Client: The target is a COG4315 family predicted lipoprotein from Actinomycetes, possibly just one domain of it: MKLTDELVGKSLPRMGKVVTDQDGWVLYRFDKDTANPPQSNCVGKCADVWPPALTDGNPQLQGVSDDKVGTVTRQDGTRQITIGGWPVYRYIGDKKPGQWKGQGVGGTWFVVDPNGKKNLTCLPTGTPKPVAPPAAGDSGSSGGGSDYSY

My starting design is an 80-residue minibinder: ESFQEQMQRLAARDPAAYDRYQFAQQQAMLQAVKSGRSDEQLDAEMFRLAEEYAREQGLSETERRYLQAQVEFVLELWNA

Co-folded model of the target and the binder:
């Protein structure tokens, strides 16, 4: 499994404050984890979709304060990076660095900012209107044109 | 109440059932990556899982709308 050697706090268009690994992959936190004390509850198949950001030492830091960064030992003995006590993860749905396609998944997965807080931008807002689900997939039109924004 | 707060309420309604629903969705995503399943097949499966969850949990029309909108949001990002 690939190790996370660096954490980079940065701003992305629309999304704002994020943390990436050394290769630019956006990191996420999971609401069913805990931060104080740190505990990762994404195990098994969950970790296949959300690979934990693992370390064998101390990652290099850019734009993330060292007092925010720690580790938690997973059930399998590997060490996972925490930010603000929250275990952090990659997402297999991100196909290129800089993507944040895991934002809001299940209502429990969110991009993490450099302080370990949830980034709550680019989520649906307002009351949803009746939806005709795309059985064949939408044509990829941006903006959606609904009562909520991305 | 925000969309996110509504989703948190849905998840807290029956946390064990919601966890199984989430894992079924996650497994569908994994299969799509591993098997080369078409985007149309994944979209259909994700909505099927949401409708099944809504039926099993007896969700209100409003709760179903939030759940469906959540799936639509996730798939829009996935397919982008």
């Amino acid at each position: 499994m690939k190790l996370t050697d660096e954490l980079v706090g940065k701003s992305l268009p629309r999304m704002g404050k994020v943390v990436t690994d050394q290769d630019g992959w956006v990191l996420y936190r999971f609401d069913k984890d805990t931060a104080n004390p740190p505990q990762s509850n994404c195990v098994g198949k969950c970790a296949d979709v959300w690979p934990p950001a693992l370390t064998d030492g101390n990652p290099q830091l850019q734009g993330v304060s060292d007092d925010k960064v720690g580790t938690v030992t997973r059930q399998d003995g590997t060490r996972q990076i925490t930010i603000g006590g929250w275990p952090v993860y990659r997402y297999i749905g991100d196909k290129k660095p800089g993507q944040w396609k895991g934002q809001g998944v299940g209502g429990t997965w969110f991009v993490v900012d450099p302080n370990g807080k949830k980034n709550l931008t680019c989520l649906p807002t307002g009351t949803p209107k009746p939806v005709a689900p795309p059985a064949a997939g939408d044509s990829g039109s941006s903006g959606g044109g609904s009562d909520y924004s991305y | 109440e925000s969309f996110q707060e509504q989703m948190q309420r849905l998840a807290a309604r029956d946390p064990a059932a919601y966890d199984r629903y989430q894992f079924a969705q996650q497994q569908a995503m994994l299969q799509a990556v591993k098997s080369g399943r078409s985007d149309e097949q994944l979209d259909a499966e994700m909505f099927r899982l949401a409708e099944e969850y809504a039926r099993e949990q007896g969700l209100s029309e409003t709760e179903r709308r939030y759940l469906q909108a959540q799936v639509e949001f996730v798939l829009e990002l996935w397919n982008a």

Where do they meet?

Consultant: All structures and binding outcomes here are computed predictions, not laboratory measurements. The site is mostly target loops. The binder's helix 2 reaches target Lys32, Val49, Gly106 and Thr108. Helix 4 runs along target Lys101, Gly104, Val105 and the stretch from Cys122 to Pro130, while helix 1 meets Phe110, Pro124 and Pro128. Each design is compared with the parent sequence, meaning the best one so far.

Client: Is this binder improved by proline 15 to glutamate together with tyrosine 18 to isoleucine?

Consultant: It appears not; predicted binding worsens greatly, and no reliable bound arrangement emerges. Both positions are in helix 2. Binder Pro15 only grazes target Lys32, while Tyr18 hydrogen-bonds to the backbone of target Gly106. Isoleucine's side chain cannot make that bond, a plausible cause, though the paired edits prevent assigning blame.

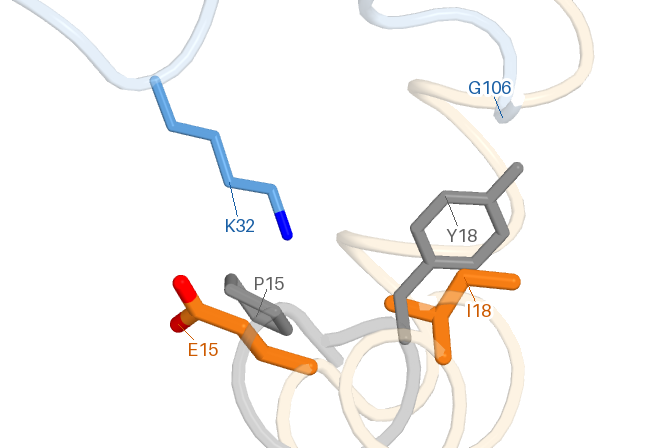
Tyrosine 18 to isoleucine and proline 15 to glutamate, with old side chains gray, new ones orange, and target Lys32 and Gly106 blue. Each close-up shows one of several predicted models, with close polar atoms joined by dashes; the description keeps to bonds found in a majority of the models.

Client: Should I prioritize arginine 64 to threonine when choosing which binders to make?

Consultant: No particular reason; predicted binding is about unchanged. Neither side chain keeps a consistent target contact from this helix 4 position. Binder Phe3 picks up target Thr125, without evident benefit.

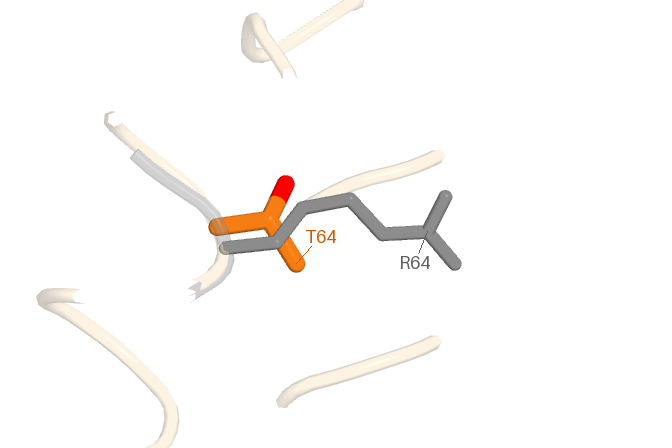
Arginine 64 to threonine, with no target residue near enough to draw.

Client: What happens to binding if we go with glutamine 4 to arginine?

Consultant: It is predicted to get weaker. Binder Gln4, in helix 1, rests against target Phe110. Arginine keeps that contact and adds Leu120, but brings its positive charge near target Lys118. Repulsion may contribute, though it need not be the whole explanation.

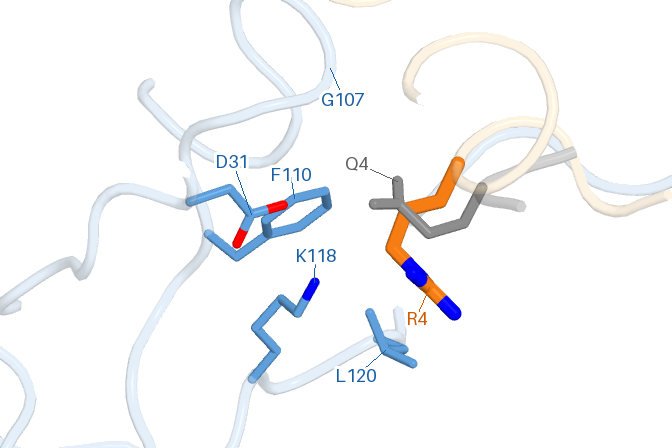
Glutamine 4 to arginine, with target Phe110, Lys118 and Leu120.

Client: How would you classify predicted binding with phenylalanine 3 to histidine: increased, decreased or unchanged?

Consultant: Essentially unchanged. In helix 1, binder Phe3 lies against target Pro124 and Pro128, whereas histidine retains only Pro124. A smaller, more polar ring seems to suffice.

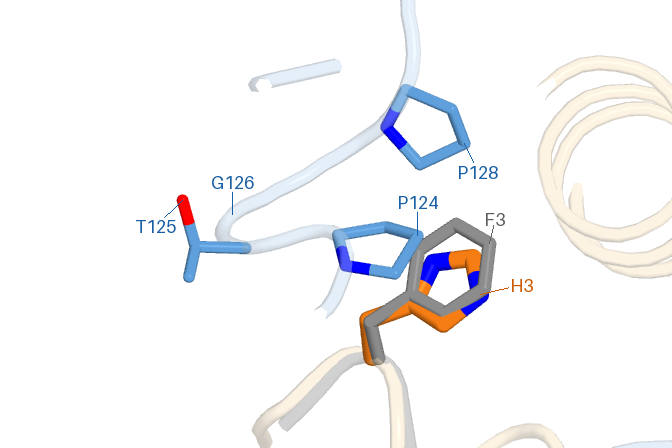
Phenylalanine 3 to histidine, with target Pro124 and Pro128.

Client: Is the leucine 77 to tyrosine variant stronger or weaker than the parent sequence?

Consultant: Far weaker in the prediction, with no dependable placement on the target. Binder Leu77, late in helix 4, nestles against target Trp100 and Lys101, and its backbone hydrogen-bonds to Lys101. Tyrosine's longer, rigid side chain may not fit there.

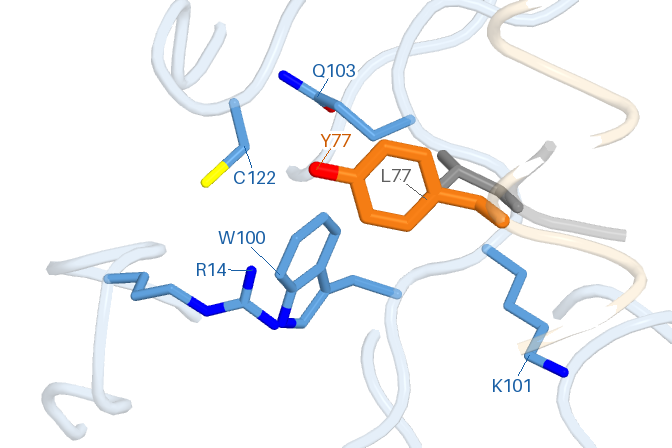
Leucine 77 to tyrosine, with target Trp100, Lys101 and Gln103.

Client: How would binding shift if the binder took on tyrosine 18 to tryptophan and phenylalanine 73 to tyrosine?

Consultant: It would be expected to weaken sharply, and the complex cannot be modelled with confidence. Tryptophan removes the binder's Tyr18 hydroxyl, the likely partner of target Gly106. In helix 4, tyrosine adds a hydroxyl to a ring that sits against target Cys122, Leu123 and Pro124, a largely nonpolar surface. Either edit could be responsible, or both.

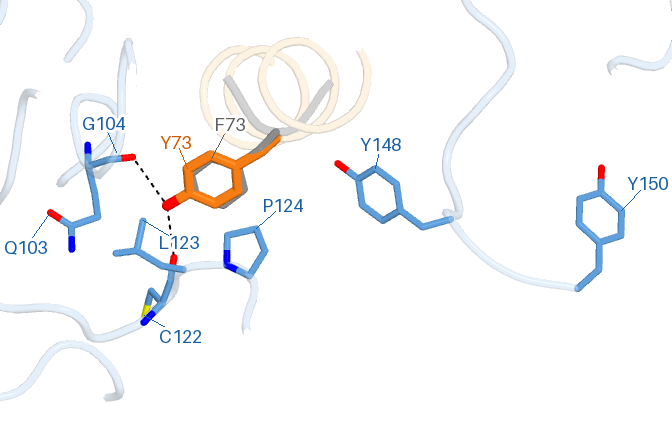
Phenylalanine 73 to tyrosine, with target Cys122, Leu123 and Pro124.

Client: Is the binder improved by glutamine 68 to leucine?

Consultant: It appears so; predicted binding strengthens, and this becomes the parent sequence. Binder Gln68, in helix 4, just brushes target Val131, and leucine has no lasting target contact. Elsewhere, binder Phe3 gains target Thr125, and Gln22 loses its hydrogen bond to target Thr108. These contacts don't explain the gain. Leucine favors helices and might steady the binder itself, but that is conjecture.

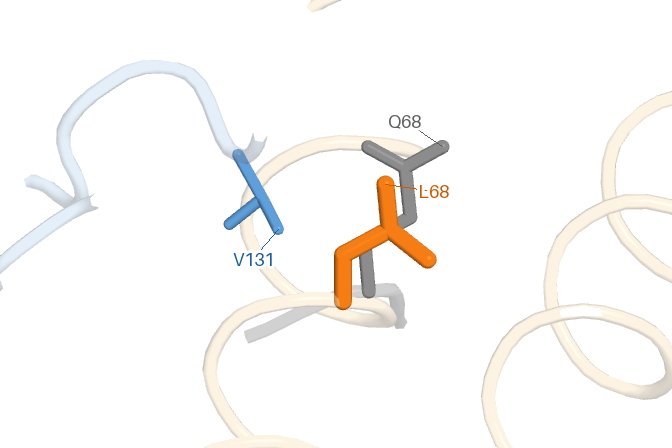
Glutamine 68 to leucine, with target Val131.

Client: Should I prioritize phenylalanine 73 to isoleucine?

Consultant: No, deprioritize it; predicted binding falls steeply, leaving no trustworthy complex. In the parent sequence, binder Phe73 touches target Cys122, Leu123, Pro124 and Tyr148. Isoleucine is also hydrophobic, but shorter and branched near the backbone, so it probably cannot cover that surface as a flat ring does.

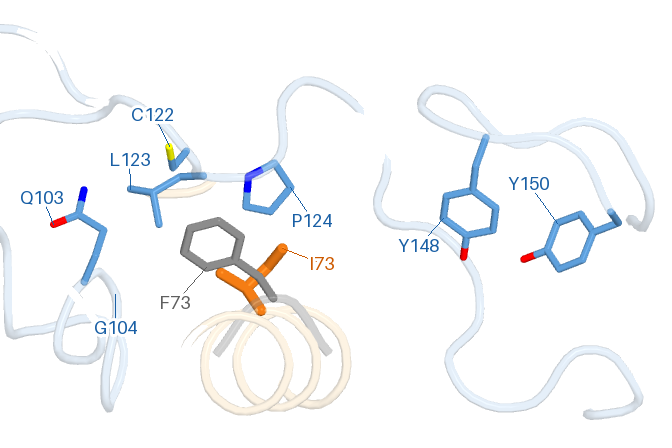
Phenylalanine 73 to isoleucine, with target Cys122, Leu123, Pro124 and Tyr148.

Client: What happens if we go with glutamine 4 to methionine?

Consultant: Modelled binding gets weaker. Binder Gln4 now lies against target Leu123, and methionine keeps that while adding Gly107 and Phe110, so the contacts don't account for the decline. With both charged arginine and nonpolar methionine faring worse, a neutral polar side chain may suit this spot best.

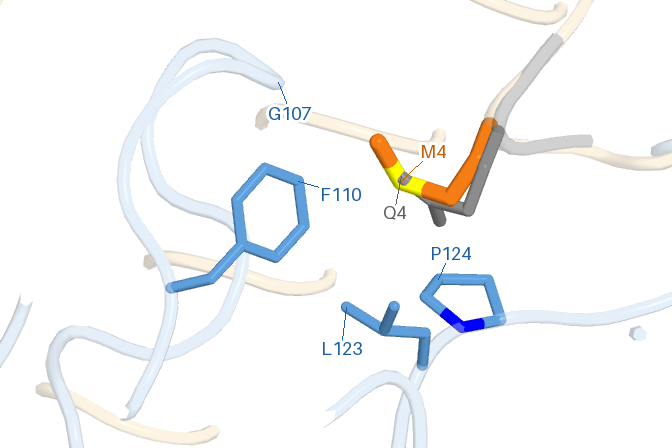
Glutamine 4 to methionine, with target Gly107, Phe110 and Leu123.

Client: How would you classify the effect of glutamine 26 to tyrosine with arginine 65 to alanine?

Consultant: Predicted binding is greatly increased, and both edits enter the parent sequence. In helix 2, binder Gln26 touches only target Val49. Tyrosine spreads across Lys45, Cys46, Val49 and Trp50 and hydrogen-bonds to Trp109. In helix 4, alanine keeps the arginine's contact with target Pro128 but gives up Pro130.

Around them, binder Tyr18 settles against target Gly106, Gln22 regains its bond to Thr108, and Leu30 reaches Lys45, while Met29 loses Tyr91. A ring that fills a partly hydrophobic patch and anchors its hydroxyl is an attractive explanation, but neither edit appears alone, so the credit stays with the pair.

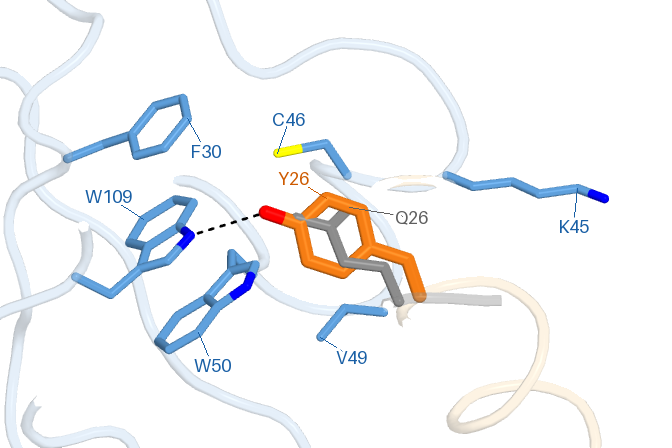
Glutamine 26 to tyrosine, with target Lys45, Cys46, Val49, Trp50 and Trp109.

Client: Is the valine 74 to leucine variant a stronger or weaker binder?

Consultant: Neither; it is predicted to be about on par with the parent sequence. Both side chains meet target Val105 from helix 4, and the extra carbon finds no new partner. Valine stays.

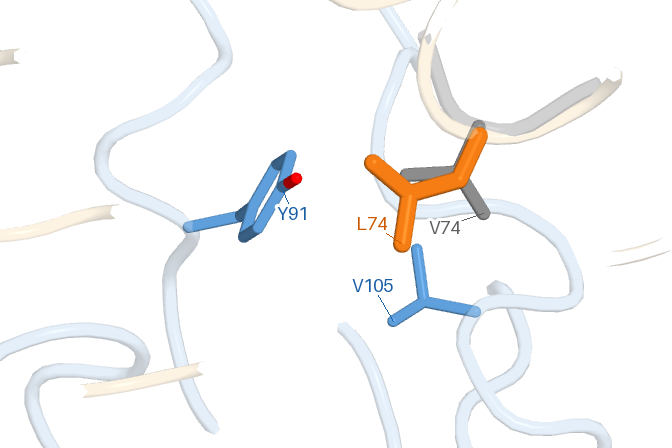
Valine 74 to leucine, with target Tyr91 and Val105.

Client: How would binding shift with tyrosine 66 to serine?

Consultant: The prediction is that it weakens. Binder Tyr66, in helix 4, leans on target Thr127 and Pro128, which serine hardly reaches. Binder Phe3 also loses target Thr125. Aromatic rings pair well with proline, and removing this one probably loosens the hold on that loop.

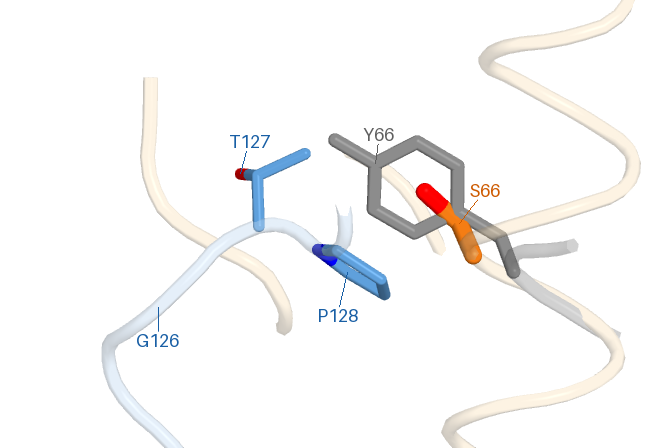
Tyrosine 66 to serine, with target Thr127 and Pro128.

Client: Is the binder improved by glutamine 70 to asparagine?

Consultant: It appears so; computed binding rises, and Asn70 joins the parent sequence. Binder Gln70, in helix 4, hydrogen-bonds to the backbone of target Gly104. Asparagine preserves that bond, adds another to the Gly106 backbone, and sits against Gly106. Glycines leave their backbone accessible, and an amide one carbon shorter seems better placed to bridge the two.

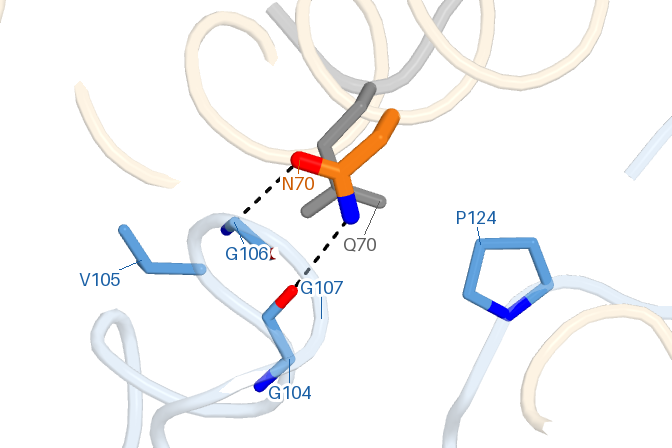
Glutamine 70 to asparagine, with target Gly104, Val105 and Gly106.

Client: Should I prioritize phenylalanine 73 to tryptophan?

Consultant: No particular reason; expected binding stays level, so phenylalanine remains. Tryptophan keeps the current contacts with target Leu123 and Pro124, adds Cys122, and hydrogen-bonds to the Gln103 backbone. Set beside isoleucine, this suggests that a broad ring matters more than extra contacts. Tyrosine remains uncertain here because it comes only with a second edit.

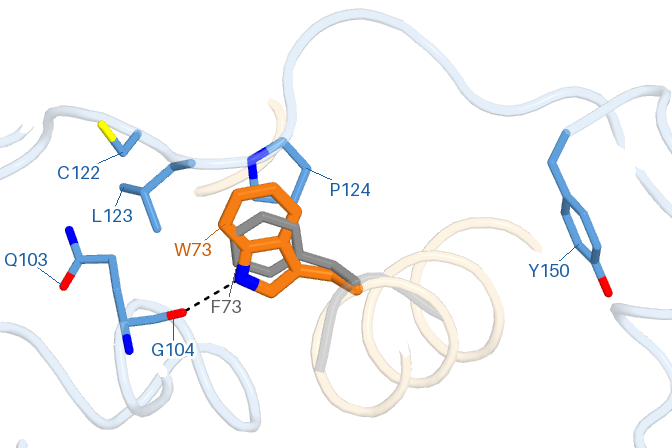
Phenylalanine 73 to tryptophan, with target Gln103, Cys122, Leu123 and Pro124.

Client: What happens to binding if we go with lysine 34 to arginine?

Consultant: Nothing really; the prediction is roughly unchanged. Binder Lys34, in helix 2, has no consistent target partner. Arginine forms a salt bridge with target Asp48, and binder Trp78 gains a backbone hydrogen bond to target Lys95. Salt bridges at an interface's edge often add little because water competes, which may apply here. Lysine stays.

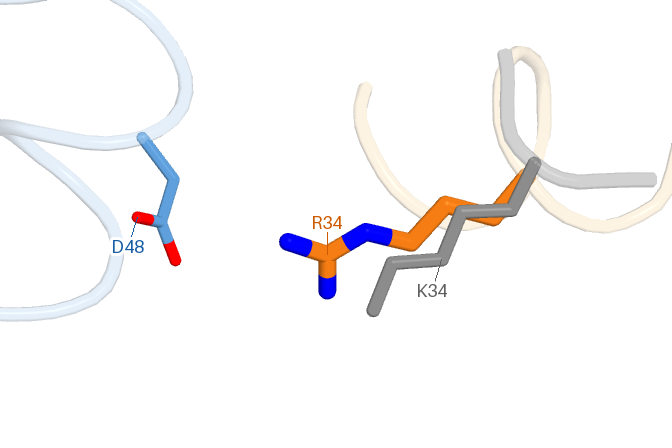
Lysine 34 to arginine, with target Asp48.

Client: How would you classify methionine 7 to isoleucine combined with phenylalanine 73 to tryptophan?

Consultant: Predicted binding is about unchanged, and neither edit is kept. In helix 1, isoleucine touches target Gly107 just as methionine does. Binder Trp73 again adds target Cys122 and the bond to Gln103. Since tryptophan alone is neutral, the isoleucine probably is too.

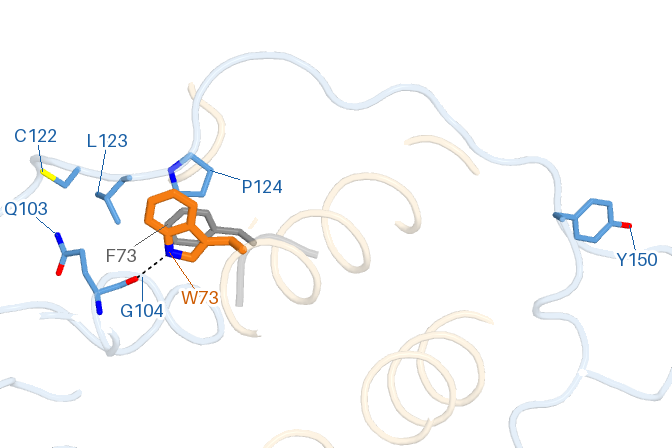
Phenylalanine 73 to tryptophan, with target Gln103, Cys122, Leu123 and Pro124.

Client: Is the glutamine 22 to methionine variant stronger or weaker than the parent sequence?

Consultant: Neither; it is modelled as about equal. In helix 2, the binder trades a hydrogen bond to target Thr108 for a nonpolar contact with Gly106. The bond therefore looks replaceable, though glutamine stays.

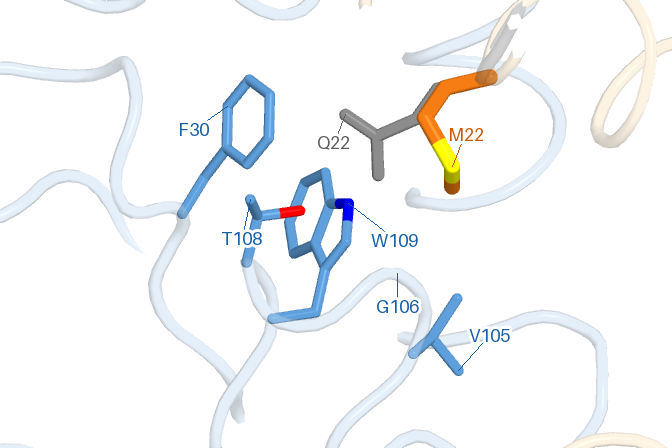
Glutamine 22 to methionine, with target Gly106 and Thr108.

Client: Which design is best overall?

Consultant: The one combining glutamine 26 to tyrosine, arginine 65 to alanine, glutamine 68 to leucine and glutamine 70 to asparagine. Its predicted binding is far better than the starting design's, and its interface is modelled with confidence. Its sequence is: ESFQEQMQRLAARDPAAYDRYQFAQYQAMLQAVKSGRSDEQLDAEMFRLAEEYAREQGLSETERAYLLANVEFVLELWNA

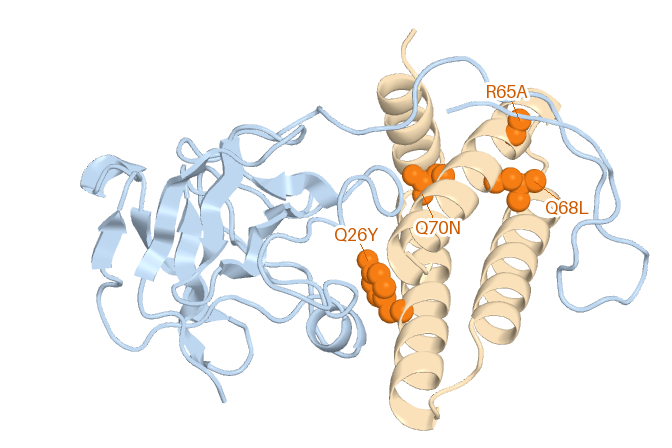
The whole final complex, with the target pale blue, the binder pale orange, and side chains that differ from the start as orange spheres.

Client: So what does this target want from a binder?

Consultant: The predictions favor rings on its nonpolar patches and a short amide at its glycine-rich loop. On the binder, that means phenylalanine or tryptophan at 73 against target Leu123 and Pro124, Tyr66 against Pro128, and Asn70 bridging Gly104 and Gly106. They also favor Tyr26 beside target Val49, Trp50 and Trp109, with the caveat that its evidence is shared with Ala65. Leu68 helps for unclear reasons.

Keep binder Leu77 by target Lys101, keep Gln4, and preferably keep Tyr18 by target Gly106, although its replacements come only in pairs of edits. Binder positions 3, 7, 22, 34, 64 and 74 tolerate the substitutions discussed.

The predictions disfavor isoleucine at 73, serine at 66, tyrosine at 77, and arginine or methionine at 4. Avoid choosing an edit merely because it adds contacts, since several do so with no predicted gain.